A phenylalanine on a strand of the target, a PKD domain-containing protein, lies against side chains from both helices of a 71-residue minibinder.

Target sequence: MIGASKTQSVNSGLVTPIYTVSISPGFIEVFSDNGSSTSPFANSSVNNGVGPYEYLWTITGSDISIVTSTDSRTRFSASGFNSIYSEVATLTVTDKGNGDAQTSKNITVSFDFESGA

Starting binder: MSKKEKKREIKKQIYREIREIAQKFNDEMYEIKEENPDDPEFQKFVEELIEYFQENVFDPLEEVKEELKKQ

The predicted pose of the binder on its target:
């Protein structure tokens, strides 16, 4: 079972439940002094799914790390010196109770070590 | 610094402070939810508050951020 965006519906399977994934907050910004910092949580919610779920967070760059990449919520971490990092994190949720249907959602994560507190 | 530049810097600082408070509060709402896993009515209540907070705090904050970029 394939979620909404995977193959652009060319070879879509049979009807799947339309479940949605949201991430809160929709954008994470960290303002920090130089050094190491850890973000607030990115928290996921699943609506109209069956469950149980599996989670996987990935991120586009190499400057920001994912702290708990297989949890429904994760913090991010980075180290910086007078620099700003901005990367896109993607959560992929697999609905194990619905034929392993997958849905993905993105957020931007930013660490600003130039504006510090 | 010009008067216009000073106002812009003040707006940016206010945005940062509000954003940090909002993100911390969001963490606390989710922590409260996670501390009460066996109460589905409470879970729903907190989820509704979280959605309200997204629509009325984080979404407007994104608009403020975009306006600050244009100045």
């Amino acid at each position: 079972m394939i979620g909404a965006s995977k193959t652009q519906s060319v070879n879509s399977g049979l009807v799947t439940p339309i479940y949605t994934v949201s991430i809160s907050p929709g954008f994470i910004e960290v303002f920090s002094d130089n050094g190491s910092s850890t973000s607030p949580f990115a928290n996921s919610s699943v609506n109209n799914g069956v469950g149980p779920y599996e989670y996987l967070w990935t991120i586009t760059g190499s400057d920001i790390s994912i702290v708990t990449s297989t949890d429904s919520r994760t913090r991010f971490s980075a180290s910086g010196f007078n620099s700003i990092y901005s990367e896109v994190a993607t959560l992929t949720v697999t609905d194990k109770g619905n034929g392993d249907a997958q849905t993905s959602k993105n957020i931007t994560v930013s660490f600003d070590f130039e504006s510090g507190a | 610094m010009s008067k216009k530049e000073k106002k812009r810097e003040i707006k940016k600082q206010i945005y940062r402070e509000i954003r940090e408070i909002a993100q911390k509060f969001n963490d606390e709402m989710y922590e409260i939810k996670e501390e009460n896993p066996d109460d589905p009515e409470f879970q729903k209540f907190v989820e509704e508050l979280i959605e309200y907070f997204q629509e009325n705090v984080f979404d407007p904050l994104e608009e403020v951020k975009e306006e600050l970029k244009k100045q």

That residue is target F27. Nearby, target E29 forms salt bridges with binder R19 and K65, and the binder's first helix runs past target F31 toward the loop bearing P40 and F41. Nothing here is measured in a lab; structures and outcomes alike are computed. Each variant is made from the parent sequence, meaning the best design so far.

## Variant 1: Q54M

In the prediction, Q54M renders the binder no more or less sticky. On the second helix, glutamine hydrogen-bonds to the backbone of target G26, whereas methionine rests against target S24 and P25. The trade looks even, and Q54 stays.

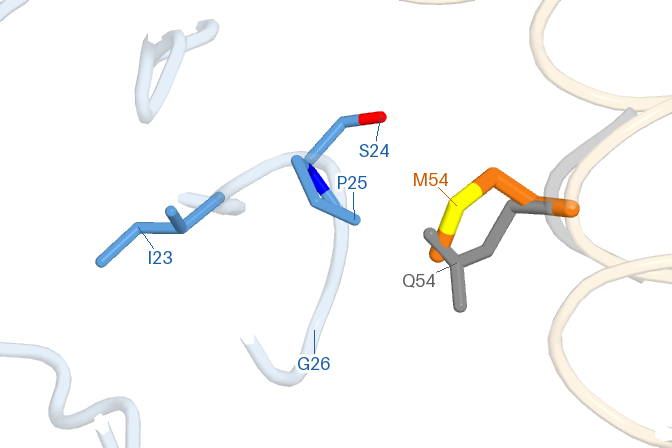
Q54M beside target S24, P25 and G26, with the old side chain gray, the new one orange and target residues blue. Dashes in these pictures mark polar contacts in a single prediction; the text follows the consensus of the predictions, so the two can differ.

## Variant 2: E20I and E62W

When you put E20I and E62W into the binder, predicted affinity rises. Position 20, on the first helix, still meets target F31, and position 62, on the second, still meets target F27. Hydrophobic side chains probably suit those rings better than carboxylates do, though the credit cannot be divided. Both mutations carry forward.

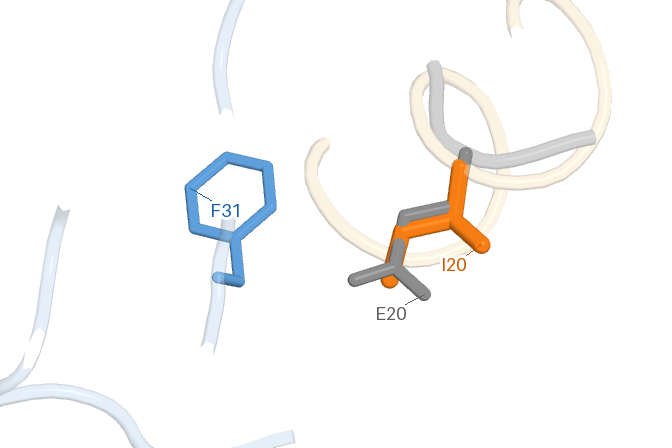
E20I beside target F31.

## Variant 3: D27N

Basically, D27N pushes modelled binding upward. Asparagine gives up the salt bridge to target R75 but still lies against target P40 and F41 and hydrogen-bonds to the F41 backbone. A neutral amide may be cheaper to bury against this loop than a charge. D27N joins the parent sequence.

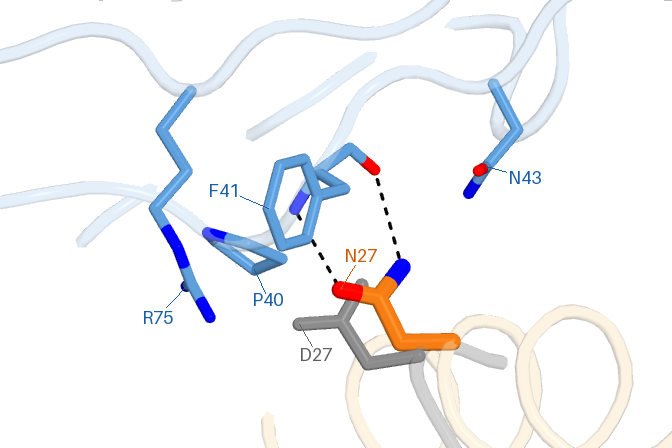
D27N among target P40, F41, N43 and R75.

## Variant 4: I21E

It seems that I21E is inconsequential for predicted binding. Neither side chain makes lasting contact with the target from this first-helix position, which is presumably why. I21 stays.

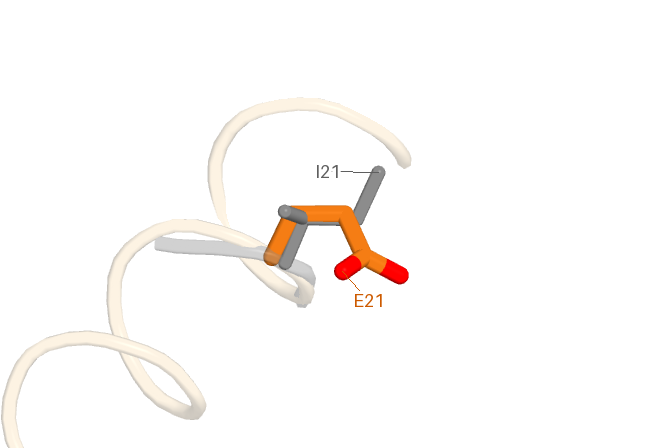
I21E, with no target residue close enough to draw.

## Variant 5: R16W and W62V

R16W with W62V is expected to weaken the complex greatly. In the parent sequence, R16 touches target F31 and S115, while W62 covers target F27. The variant cannot be placed reliably, so crowding at 16 and lost surface at 62 are only guesses. Neither mutation is kept.

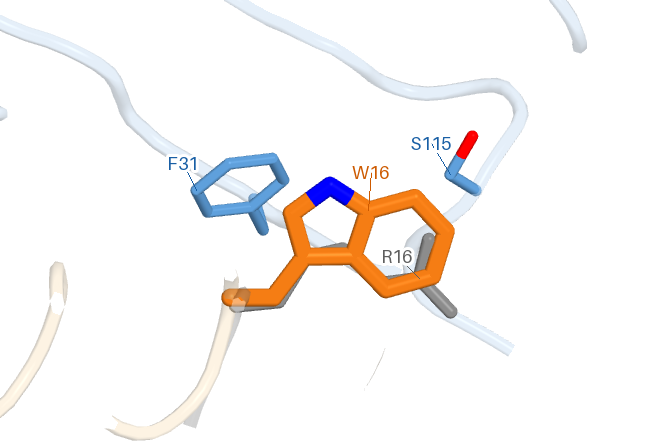
R16W near target F31 and S115.

## Variant 6: F58Y

Carrying F58Y, the modelled complex appears about as stable as before. On the second helix, tyrosine keeps the contact with target P25 and reaches target F27, hydrogen-bonding to its backbone. However, binder R19 loses its own bond to that backbone and its packing against target E29, and binder E34 loses a salt bridge to target R73. The changes may cancel, and F58 stays.

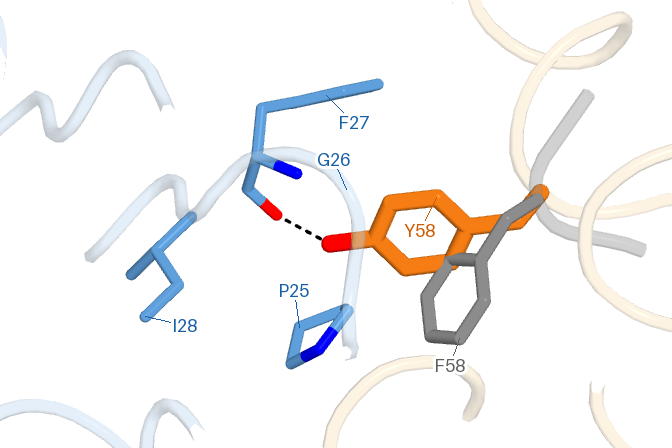
F58Y alongside target P25, G26, F27 and I28.

## Variant 7: N27M

N27M renders the binder less sticky in the prediction. Methionine still touches target P40 but loses both the packing and the backbone hydrogen bond at target F41. This suggests the loop wants a polar partner, and N27 remains.

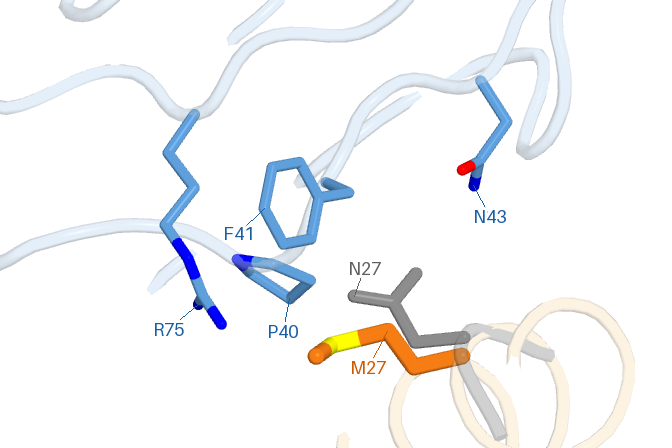
N27M near target P40, F41, N43 and R75.

## Variant 8: Y15N and R16L

Put Y15N and R16L into the first helix, and predicted affinity falls steeply. In the parent sequence, Y15 hydrogen-bonds to target E29 and leans on it and F31, while R16 reaches target F31 and S115. Shorter side chains may not span those gaps, but there is no dependable bound structure to check. Both mutations are dropped.

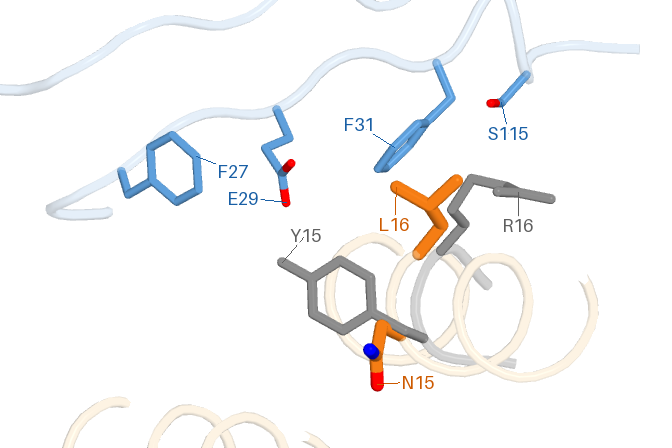
Y15N and R16L laid onto the earlier design's pose, near target F27, E29, F31 and S115.

## Variant 9: R19K and F58Y

Together, R19K and F58Y push computed binding far downward. Lysine keeps arginine's packing and its salt bridge to target E29, but loses the hydrogen bond to the target F27 backbone. Tyrosine again bonds there, and binder E34 again parts from target R73. Since F58Y alone is neutral, suspicion falls on R19K or the pairing. Yet both lost interactions are also missing with F58Y alone, so they do not explain the drop. The parent sequence stands.

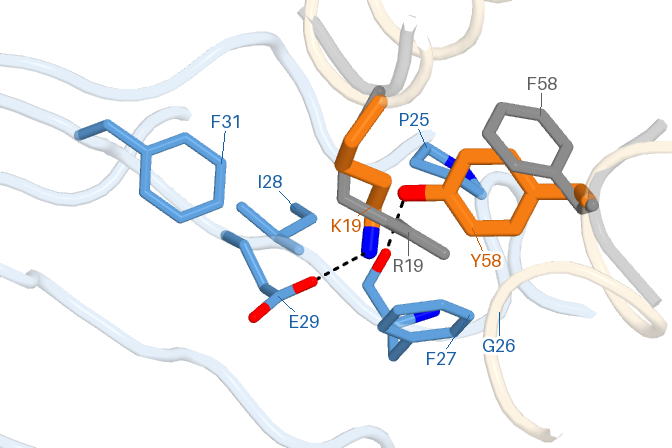
R19K and F58Y with target P25, F27, E29 and F31.

## Variant 10: R16K and E34L

Placed in the parent sequence, R16K and E34L seem favorable to predicted binding. Lysine stays against target F31 and hydrogen-bonds to the backbone of target S115, G116 and A117, where the chain ends. Leucine replaces the salt bridge to target R73 with packing against that residue. An ammonium group suits a cluster of backbone oxygens, and arginine offers leucine some nonpolar surface, so either could help. Both carry forward.

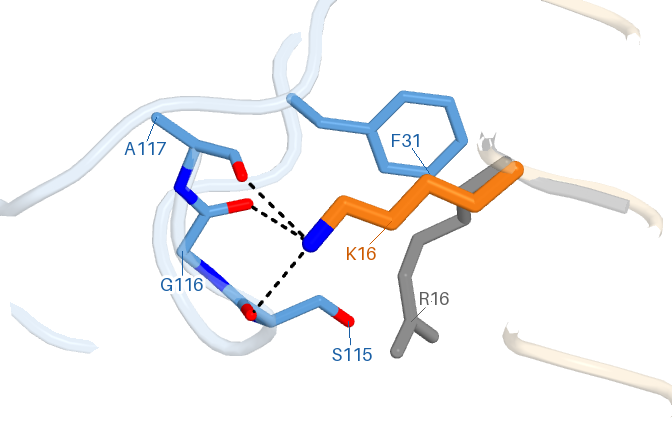
R16K with target F31, S115, G116 and A117.

## Variant 11: K33E and Q54L

K33E with Q54L is expected to weaken the complex severely. In the parent sequence, K33 hydrogen-bonds to target S45, while Q54 only grazes target S24 to G26. Position 54 has tolerated methionine, making the charge reversal the likelier cause, but that mutation is not isolated and the variant's placement is uncertain. Neither is retained.

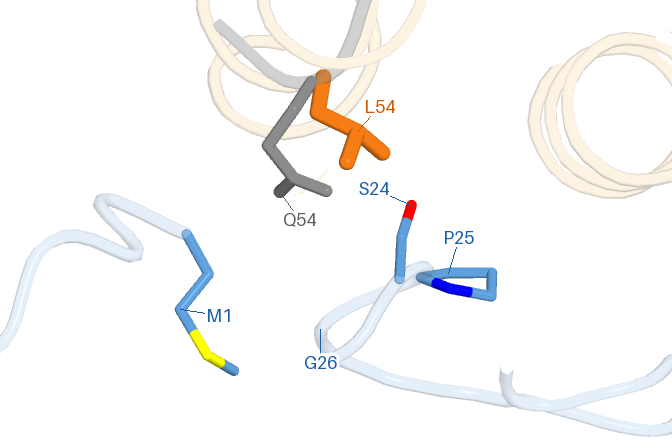
Q54L laid onto the earlier design's pose, near target M1, S24, P25 and G26.

## Variant 12: R19Q and Y30F

With R19Q and Y30F, the modelled complex appears about as stable as that of the parent sequence. Glutamine still lies across target F27, E29 and F31, without arginine's salt bridge or backbone bond. Phenylalanine still meets target S24 and N43, without tyrosine's bond to S45. Elsewhere, binder F58 gains contact with target F27 as binder K65 loses it, and binder W62 reaches target T108. The polar bonds may be dispensable, or offset by new packing. The parent sequence is unchanged.

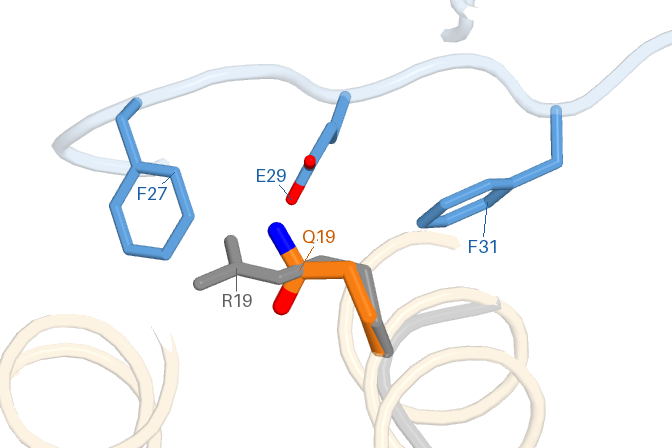
R19Q beside target F27, E29 and F31.

## Variant 13: N27F and F58L

As computed, N27F and F58L leave the binder less sticky. The new ring touches target P25 and P40 but abandons F41, while leucine shifts from target P25 to target F27. Binder W62 gains contacts, but binder Y15 lets go of target E29 and binder K16 loses its bond to target S115. The interface may be shifting around the bulkier ring. Both mutations are discarded.

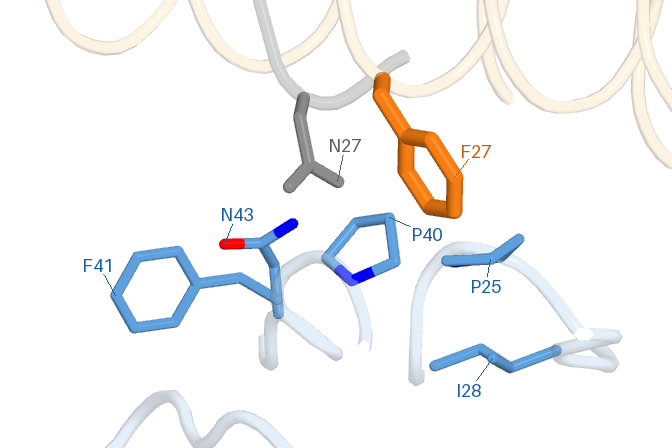
N27F among target P25, I28, P40, F41 and N43.

## Variant 14: N26S and N27D

When you introduce N26S and N27D, predicted affinity falls sharply. Binder N26 hydrogen-bonds to target S24 and rests on target P25, which serine hardly reaches. Aspartate keeps the contacts with target P40 and F41 but restores the charge without regaining the bridge to target R75. Both plausibly contribute, and the asparagines stay.

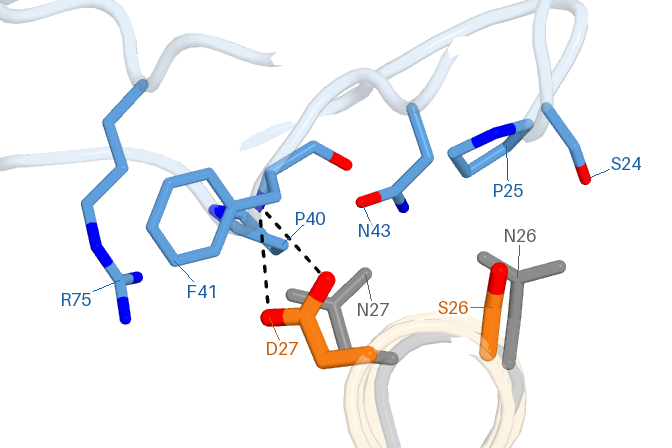
N26S and N27D near target S24, P25, P40 and F41.

## Variant 15: Y30K and E31F

Y30K and E31F drive modelled binding a long way down. In the parent sequence, Y30 lies against target S24 and N43 and bonds to S45, while binder E31 pairs with target R73. Losing the ring or the acid could matter, though no trustworthy placement emerges to show how. Neither mutation is adopted.

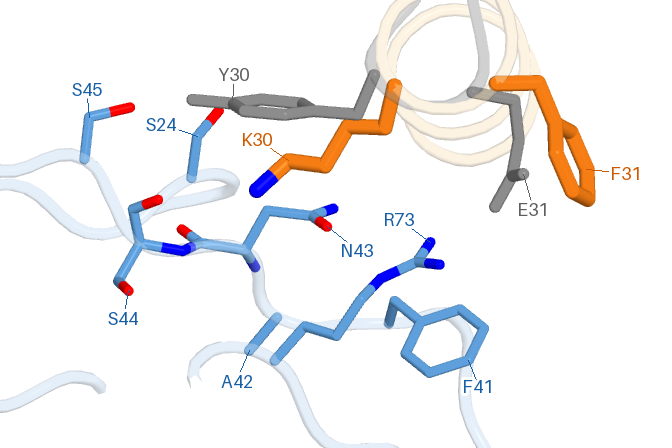
Y30K and E31F laid onto the earlier design's pose, near target S24, N43, S45 and R73.

## Variant 16: K16V and N27H

It seems that K16V with N27H is strongly unfavorable to predicted binding. Valine still touches target F31, but its side chain cannot hydrogen-bond to the end of the target chain. Histidine touches target F41 but loses the backbone bond and the contact with target P40. The missing hydrogen bonds are a likely cause, in unknown proportions. The parent sequence stands.

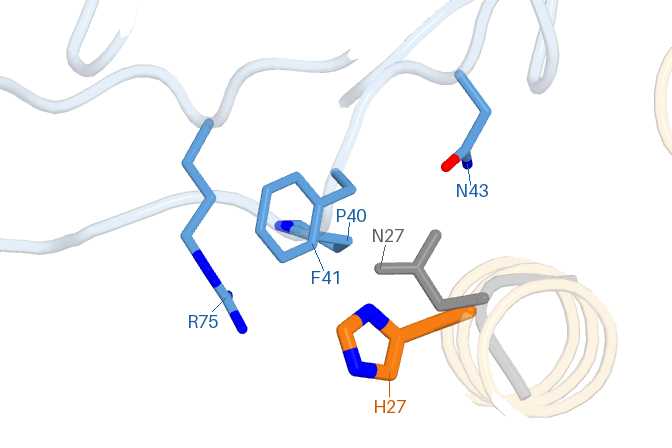
N27H near target P40, F41, N43 and R75.

## What the target wants

The best design is variant 10, which carries R16K, E20I, D27N, E34L and E62W and is predicted to bind far better than the starting binder.

Final binder: MSKKEKKREIKKQIYKEIRIIAQKFNNEMYEIKLENPDDPEFQKFVEELIEYFQENVFDPLWEVKEELKKQ

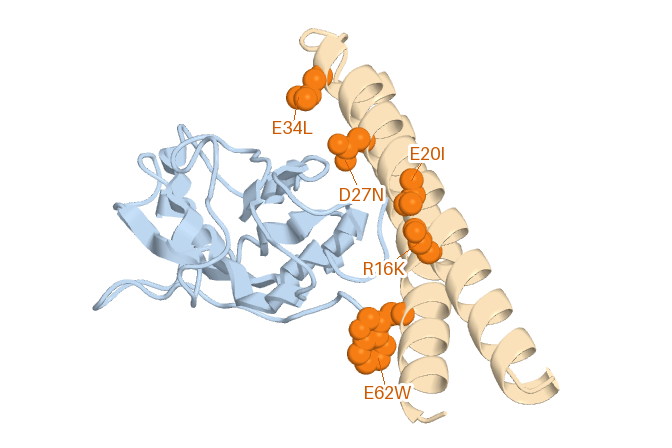
The whole final complex, with the target pale blue, the binder pale orange and side chains that differ from the start as orange spheres.

The first helix carries most of the interface. The predictions most clearly favor asparagine at binder position 27, a small neutral side chain that hydrogen-bonds to the target F41 backbone. On evidence from paired mutations, they also favor lysine at 16 for the target's terminal backbone, leucine at 34 against target R73, and hydrophobic residues at 20 and 62 over target F31 and F27.

They support keeping binder Y15 by target E29, N26 by target S24, an aromatic ring at 30, and the charges at 31 and 33, although none is changed alone. Binder position 19 accepts arginine, or glutamine alongside Y30F, while 21, 54 and 58 each tolerate the single mutation tried.

The predictions disfavor aspartate or larger side chains at binder position 27. Hydrophobic residues at 16 and lysine at 19 also look best avoided, though these appear only in double mutants.